Designing a nanobody against 4-vinyl reductase

An aspartate in a valine-rich strand puts a negative charge amid the binding site on 4-vinyl reductase 4VR from Methanotorris formicicus. The site also includes a second strand and a helix bearing tyrosines and glutamates. All structures and binding effects here are model predictions, and experiments might show otherwise.

Target: MSYIAIKKIKEKGSEITLYEIGYEFGKFLKPKNIRELKTFFRKNNLGILEIESRKPFILKVRECAMCGGLEINEPICYFDAGLLAGALECILNKTVVVDEIKCMGQGYDACYFKIGVVNNNPTISEY

Starting nanobody: EVQLVESGGGLVQPGGSLRLSCAASGFTVIRYFIAWFRQAPGKEREGVSGIVSHKGSTYYADSVKGRFTISSDNAKNTVYLQMNSLRPEDTAVYYCARYSAEGTITLSPESFAYWGKGTLVTVSS

Folding the sequences together gives this model.
């Protein structure tokens, strides 16, 4: 990823836009389970998706295509976070939020994503 | 640094309305479950409403359903609580909070890591 792309990612609104695009993409994939999602990552050279921990629920992406080789001081994989949220929503049939807590661009061995699952009956309609 | 700043509290008559705002900084609300809590004098802090803004999913305590509406403006990084048909028992300090982004999310205070300082709502009869 070029230095120009890093500047664009940090611009106003880019985080929101990338997360939303990722979310819609993850929903479009409609994976049935994490195995299908792992296969998608491998076949499309997005990195190697693994379950790091179940309690707390953390997924990791090794050899991440988005931030590999970058030198940054904060997590930037907003598209991947959105993608995981949309995909996991399909797998779990529950609302999911995803926050990247560690990034290869910061120097870690992988990108780490913390998963929050809403376990209540959310209201879709609004007043 | 993560900050949540509530505003819009005040004194209102029963049956009246108020709109609370929660301005967030240091993070983007779209990636988190954001909730309103309230604490009346001598009582425990209780969940009022929550939102997952990227999906538009909303959650309400039974005591406020039909009277309160949570919403967000992602471009302004702000979450709102529209409170209608207010009652004296709605009198409390209202807090905005961000979920810790791990585990199972409920409207329980222990699920939330970041809190605003609160805004006072007084409904006097």
């Amino acid at each position: 990823m070029s230095y120009i792309a890093i500047k664009k990612i940090k611009e106003k609104g880019s985080e929101i836009t990338l997360y939303e695009i990722g979310y819609e993409f993850g929903k479009f994939l409609k994976p049935k389970n994490i195995r299908e999602l792992k296969t998608f990552f491998r076949k499309n050279n997005l990195g190697i998706l693994e379950i790091e921990s179940r309690k707390p629920f953390i997924l990791k992406v090794r050899e991440c295509a988005m931030c590999g080789g970058l030198e940054i001081n904060e997590p930037i994989c907003y598209f991947d976070a959105g993608l995981l949220a949309g995909a996991l929503e399909c797998i779990l049939n529950k609302t999911v939020v995803v926050d990247e807590i560690k990034c290869m661009g910061q120097g870690y061995d992988a990108c780490y994503f913390k998963i929050g699952v809403v376990n209540n009956n959310p209201t879709i309609s609004e007043y | 640094e993560v900050q949540l700043v509530e505003s819009g509290g005040g004194l209102v008559q029963p049956g009246g309305s108020l709109r609370l705002s929660c301005a967030a900084s240091g993070f983007t609300v779209i990636r988190y479950f954001i909730a309103w809590f309230r604490q009346a004098p001598g009582k425990e802090r209780e969940g009022v409403s929550g939102i997952v803004s990227h999906k538009g999913s909303t959650y309400y305590a039974d005591s406020v359903k039909g009277r309160f509406t949570i919403s967000s403006d992602n471009a302004k990084n702000t979450v709102y609580l529209q409170m209608n048909s207010l009652r004296p028992e709605d009198t409390a300090v209202y807090y905005c909070a961000r979920y810790s982004a791990e585990g199972t999310i409920t409207l329980s205070p222990e699920s939330f890591a970041y809190w605003g300082k609160g805004t006072l709502v007084t409904v006097s009869s």

Numbering runs sequentially along each chain, without an antibody scheme. Initially, the binder's CDR1 loop meets the helix and Asp99, CDR2 covers target Tyr23, Thr95 and Val97, and CDR3 pairs with the strand around Val117. Each mutant is built on and compared with the reference, the best design so far.

Problem: What happens to predicted binding with Y32W/S57R/S100D?

Solution: It weakens. Binder Tyr32 hydrogen-bonds to target Asp99 in the reference, while both serines only graze the target. The mutant cannot be placed reliably, so its contacts offer no explanation.

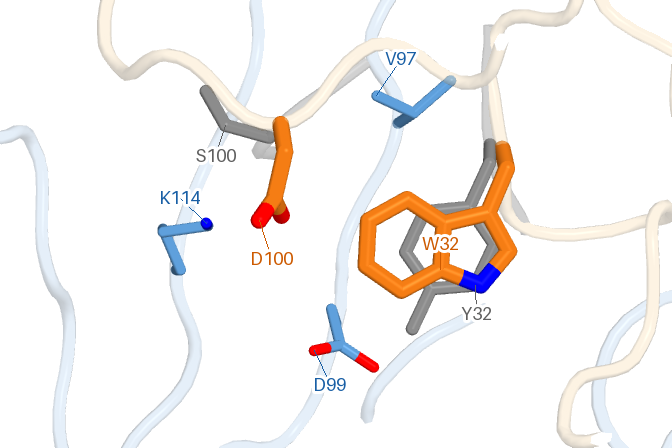
Y32W and S100D near target Val97, Asp99 and Lys114, with old side chains gray, new ones orange and target residues blue. The close-ups each come from a single predicted structure, whose polar contacts are dashed; the text goes by what most predictions agree on, which may be fewer bonds.

Problem: Does K55A/E102S disrupt the modelled association?

Solution: No, it promotes it, and both substitutions are kept. Binder Ala55 gives up lysine's bonds to target Glu89 and Thr95. Binder Ser102 trades a salt bridge with target Lys114 for hydrogen bonds to the Phe57 and Ile115 backbone, and binder Ser57 and Ser100 gain hydrogen bonds too. Shorter side chains may let the loops settle closer.

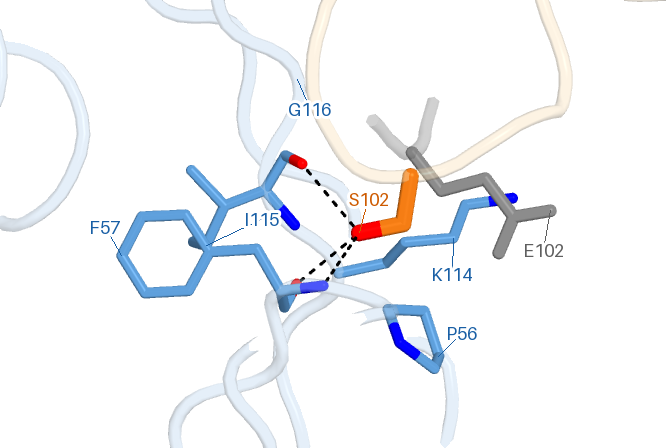
E102S near target Pro56, Phe57, Lys114 and Ile115.

Problem: How is G103T expected to bind compared with the reference?

Solution: About equally, so glycine stays. Binder Thr103 keeps the backbone hydrogen bond to target Val117 and loses the one to Ile115, which appears dispensable.

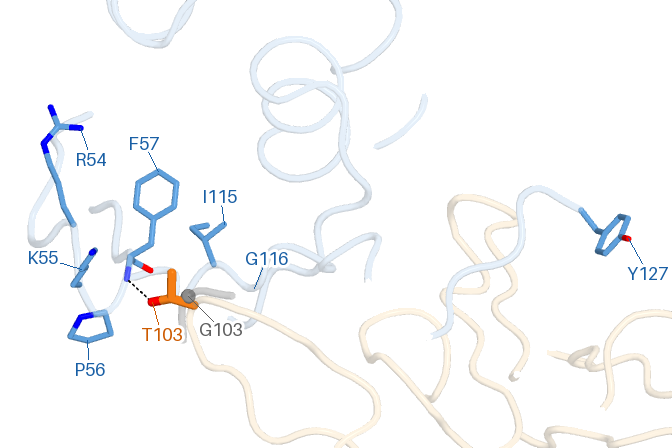
G103T near target Pro56, Phe57 and Ile115.

Problem: Where does Y32L/S100T land relative to the reference in the predictions?

Solution: Below it. Binder Leu32 still touches target Asp99 but lacks tyrosine's hydrogen-bonding hydroxyl, while Thr100 preserves a backbone bond to target Lys114. The missing hydroxyl is a plausible cause, although binder Arg98 gains a salt bridge to Asp99.

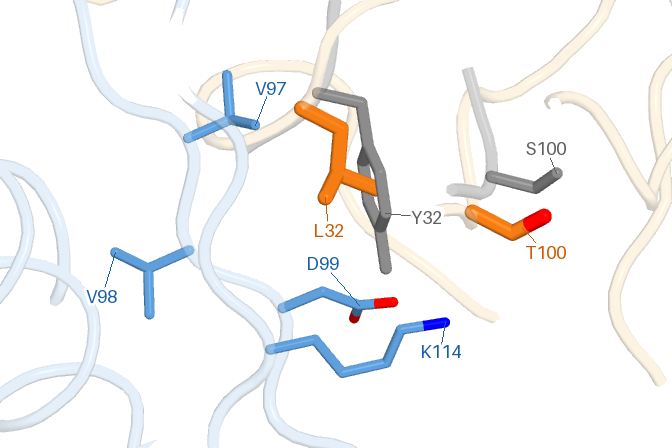
Y32L and S100T near target Asp99 and Lys114.

Problem: Is R31E/I105M predicted to help, hurt or be neutral?

Solution: It hurts. Reversing the charge at binder position 31 removes salt bridges to target Glu15 and Asp99, and binder Thr28 loses its helix contacts. Met105 retains isoleucine's contacts and adds target Val97, so charge repulsion seems the likelier cause.

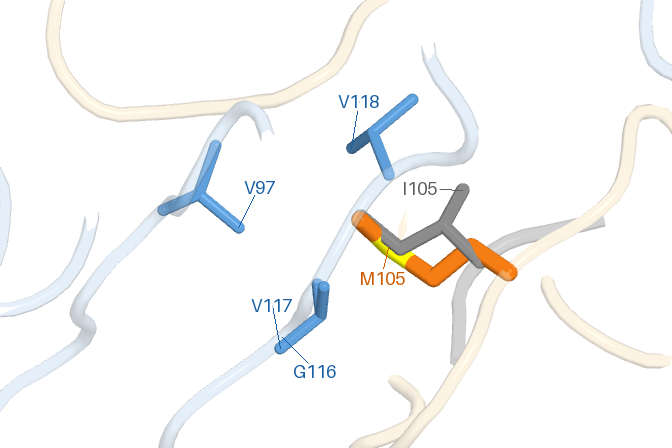
I105M near target Val97, Val117 and Val118.

Problem: In the model, does Y59F/G103D/T106H tighten or loosen the complex?

Solution: Neither, and the reference stands. Binder Asp103 reaches target Pro56 and the Phe57 backbone, and His106 meets target Asn119. However, binder Ser102 loses contacts and Phe59 leaves target Pro122, so gains and losses may cancel.

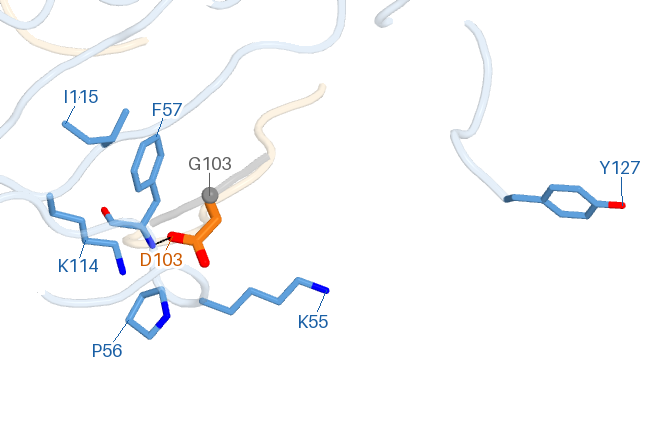
G103D near target Pro56, Phe57 and Lys114.

Problem: What happens to computed binding if we go with E110S?

Solution: It is roughly unchanged, and the substitution is set aside. Neither residue at this CDR3 position makes lasting contact with the target.

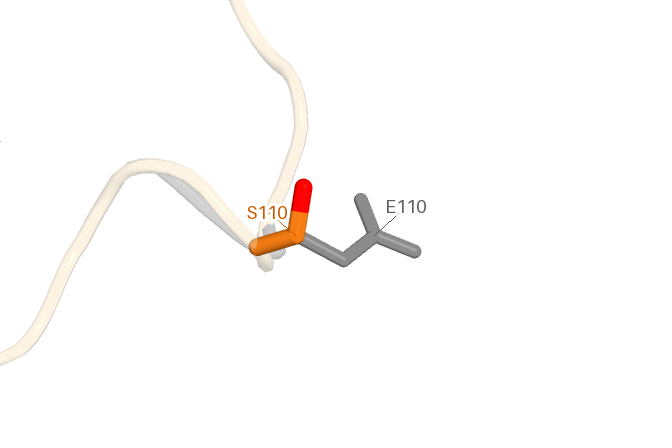
E110S, with no target residue close enough to draw.

Problem: Is T28D/F33L expected to disrupt association?

Solution: Yes. Binder Thr28 hydrogen-bonds to target Glu15 and rests against Ile16. Aspartate does neither, perhaps because Glu15 repels it, and binder Arg31 loses its bridge to that glutamate. Leu33 also gives up phenylalanine's contact with target Val118, so either substitution could contribute.

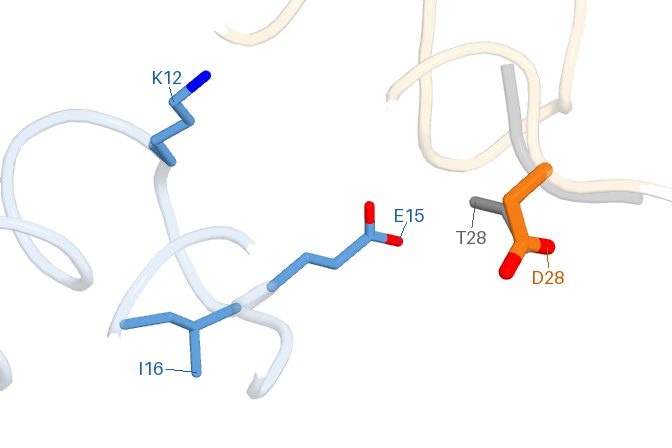
T28D near target Lys12, Glu15 and Ile16.

Problem: How does H54R bind in the model compared with the reference?

Solution: More weakly. Binder Arg54 gains salt bridges to target Glu20 and Glu24 but loses histidine's contact with Val97 and hydrogen bond to the Val96 backbone. Touching both helix and strand apparently matters more here than pairing charges.

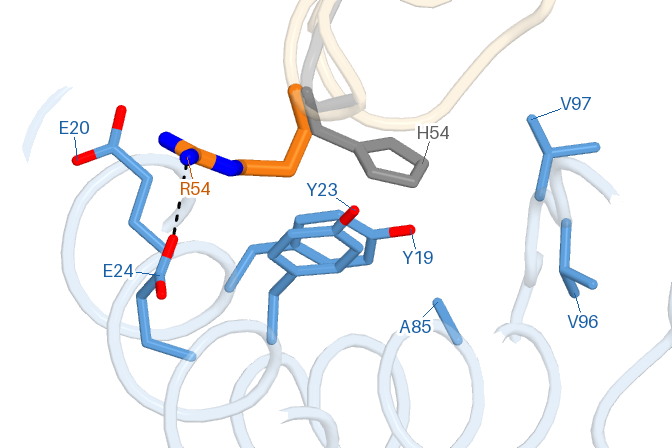
H54R near target Tyr19, Glu20, Tyr23, Glu24 and Val96.

Problem: Where is I30G predicted to land relative to the reference?

Solution: Above it, and it becomes the reference. Binder Ile30 lies against target Ile16, Tyr19 and Glu20, whereas glycine only brushes Ile16. Elsewhere, the binder's framework Asn74 gains a hydrogen bond to Glu20 and its Leu107 meets target Ile124, though other CDR1 contacts disappear. The binder may be resettling, but the contacts do not clearly explain the gain.

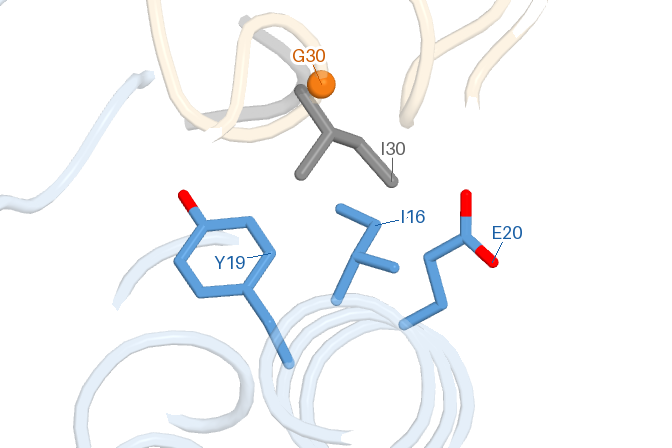
I30G near target Ile16, Tyr19 and Glu20.

Problem: How does the model rate I34M/G103P/T104S: helpful, harmful or neutral?

Solution: Harmful. Binder Pro103, which has no amide hydrogen, loses the backbone bond to target Ile115, and neighbouring Ser102 loses several contacts. Proline may distort the loop enough to outweigh Ser104's new hydrogen bond to target Asn119. Binder position 34 stays off the interface.

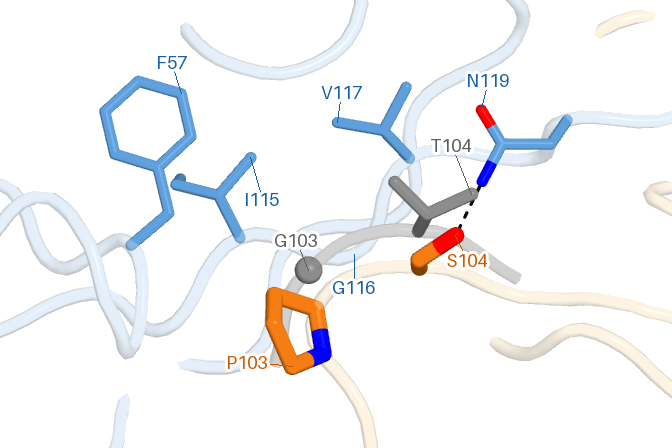
G103P and T104S near target Ile115, Val117 and Asn119.

Problem: Does Y99A/G103T/F112M tighten or loosen the modelled complex?

Solution: It tightens it, and all three substitutions carry forward. Binder Thr103 bonds to the backbone of target Phe57 instead of Ile115, while binder Arg31 and Phe33 regain target Glu15 and Val118, respectively. Binder positions 99 and 112 make no lasting contact, but since G103T alone was neutral earlier, they may help indirectly by reshaping CDR3.

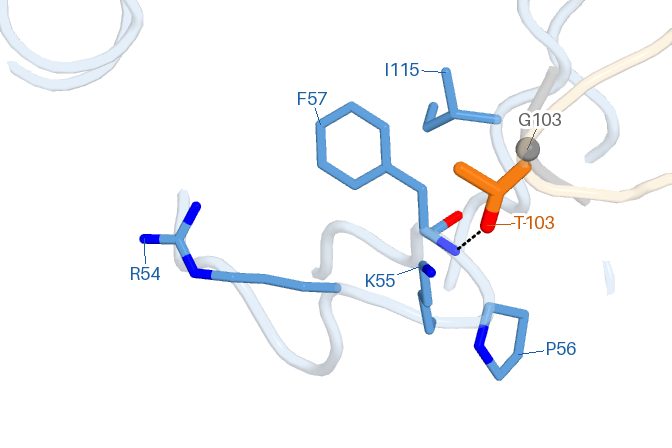
G103T near target Pro56, Phe57 and Ile115.

Problem: What happens to predicted binding with A55L/I105V?

Solution: It gets far weaker. In the reference, binder Ala55 sits against target Tyr23, and binder Ile105 against Gly116 and Val118. Leucine might crowd the first spot and valine underfill the second, but the mutant has no dependable pose to confirm this.

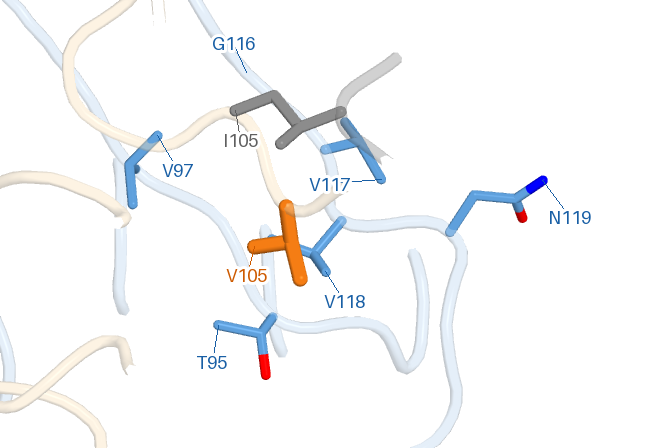
I105V laid onto the reference pose, near target Val97, Gly116 and Val118.

Problem: Does G30L/F33V/T58N disrupt the computed association?

Solution: Yes. Binder Leu30 restores helix packing and Asn58 pairs with the backbone of target Tyr127, yet Val33 scarcely reaches target Val118. Binder Val52 and Tyr59 also lose target Val97 and Val118, respectively, suggesting that these valines matter more than the added contacts.

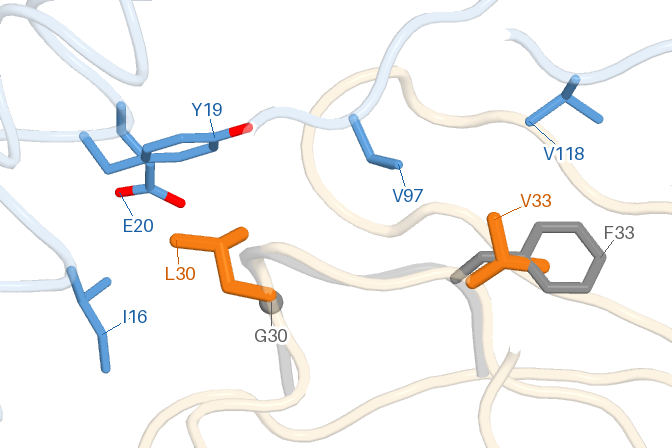
G30L and F33V near target Ile16, Tyr19, Val97 and Val118.

Problem: How is G30Y/T103S expected to bind compared with the reference?

Solution: Much the same, so neither substitution is kept. Binder Ser103 preserves threonine's hydrogen bonds, and Tyr30 covers target Ile16, Tyr19 and Glu20 for no net gain. Bulk at position 30 therefore seems tolerable.

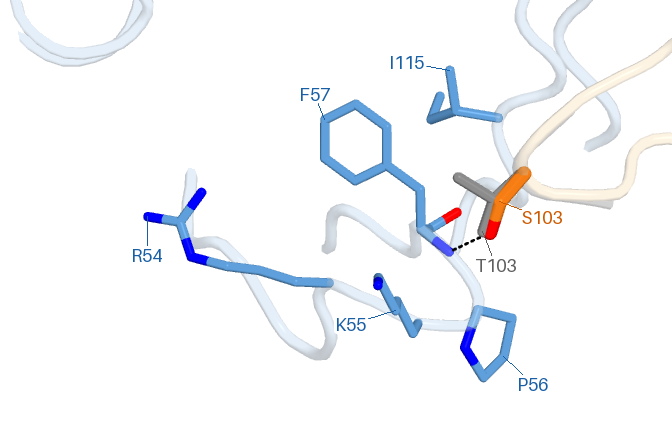
T103S near target Pro56, Phe57 and Ile115.

Problem: Where does the model place Y32K relative to the reference?

Solution: On par, and tyrosine stays. Binder Lys32 replaces the hydrogen bond and packing at target Asp99 with a salt bridge, suggesting that either polar partner serves.

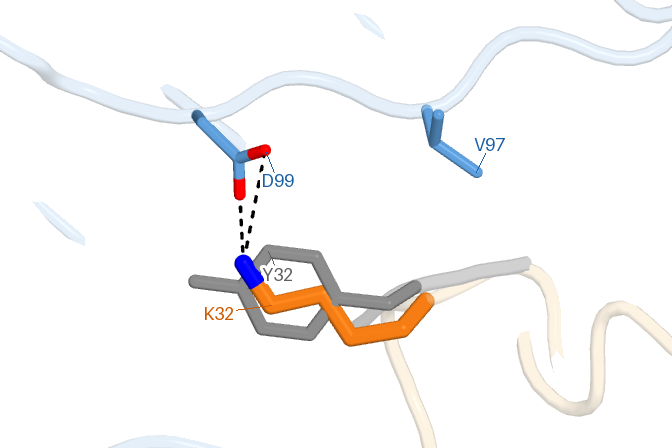
Y32K near target Val97 and Asp99.

Problem: Is I105V predicted to help, hurt or be neutral?

Solution: It hurts. Binder Val105 still touches target Gly116 and Val118 and keeps the backbone bonds to Val117 and Asn119. These unchanged contacts do not explain the loss, though a side chain one carbon smaller may fit less snugly.

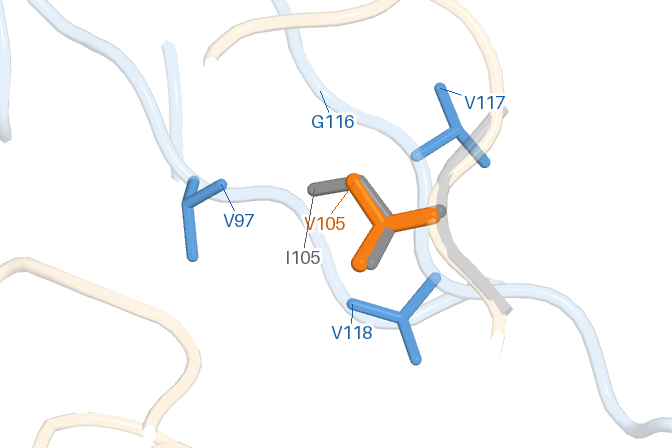
I105V near target Val97, Gly116 and Val118.

Problem: In the model, does A101L/T103G/E110S tighten or loosen the complex?

Solution: It tightens it, and the substitutions are kept. Binder Ala101 touches only target Lys114, whereas leucine spans both strands, from Val97 to Asp99 and Lys114 to Gly116. Binder Ser102 gains a hydrogen bond to Lys114, Gly103 loses threonine's bonds, and Ser110 stays off the interface. Leucine's packing is a plausible explanation, although no mutant isolates it.

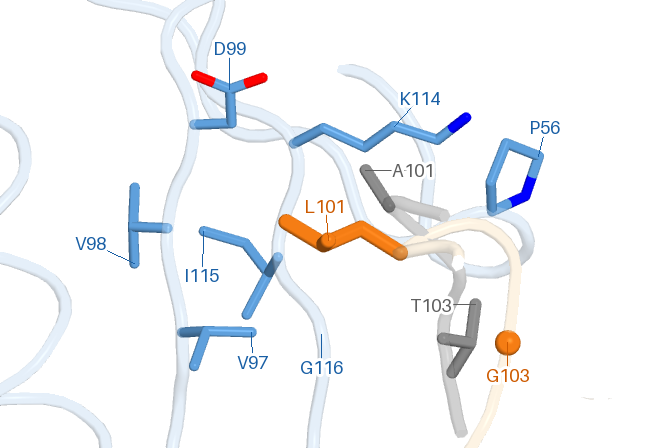
A101L and T103G near target Val97, Asp99, Lys114 and Gly116.

This mutant is the best overall, with a confidently modelled interface and far better predicted binding than the start. It carries I30G/K55A/Y99A/A101L/E102S/E110S/F112M.

Final nanobody: EVQLVESGGGLVQPGGSLRLSCAASGFTVGRYFIAWFRQAPGKEREGVSGIVSHAGSTYYADSVKGRFTISSDNAKNTVYLQMNSLRPEDTAVYYCARASLSGTITLSPSSMAYWGKGTLVTVSS

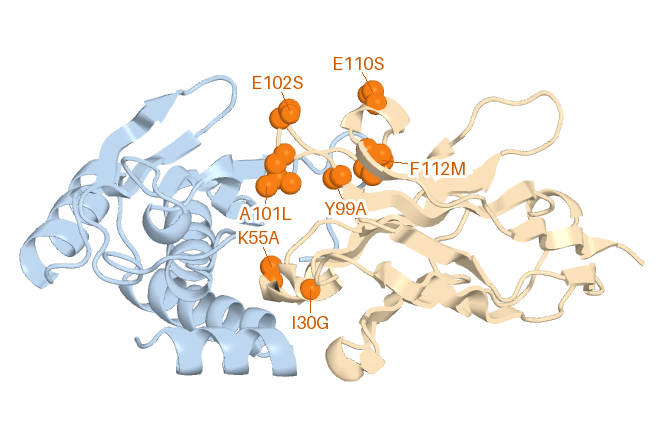
The final complex, with the target pale blue, the binder pale orange and side chains that differ from the start as orange spheres.

In CDR1, the predictions favor partners for the target's acids: Thr28 for Glu15, Arg31 for Glu15 and Asp99, and tyrosine or lysine at position 32 for Asp99. Binder Phe33 covers target Val118, while position 30 needs no side chain. In CDR2, they favor His54 linking helix and strand, a small residue at 55, and hydroxyls at 57 and 59 for target Thr95.

In CDR3, they favor Leu101 across the two strands, a small polar Ser102, and Ile105 against target Gly116 and Val118, with its backbone paired to Val117 and Asn119. Binder position 103 accepts several small residues.

The clearest things to avoid in the binder are arginine at 54 and valine at 105, each predicted to weaken binding alone. Acids at 28 or 31, leucine or tryptophan at 32, smaller residues at 33, leucine at 55 and proline at 103 are also suspect, though each appears only alongside other substitutions.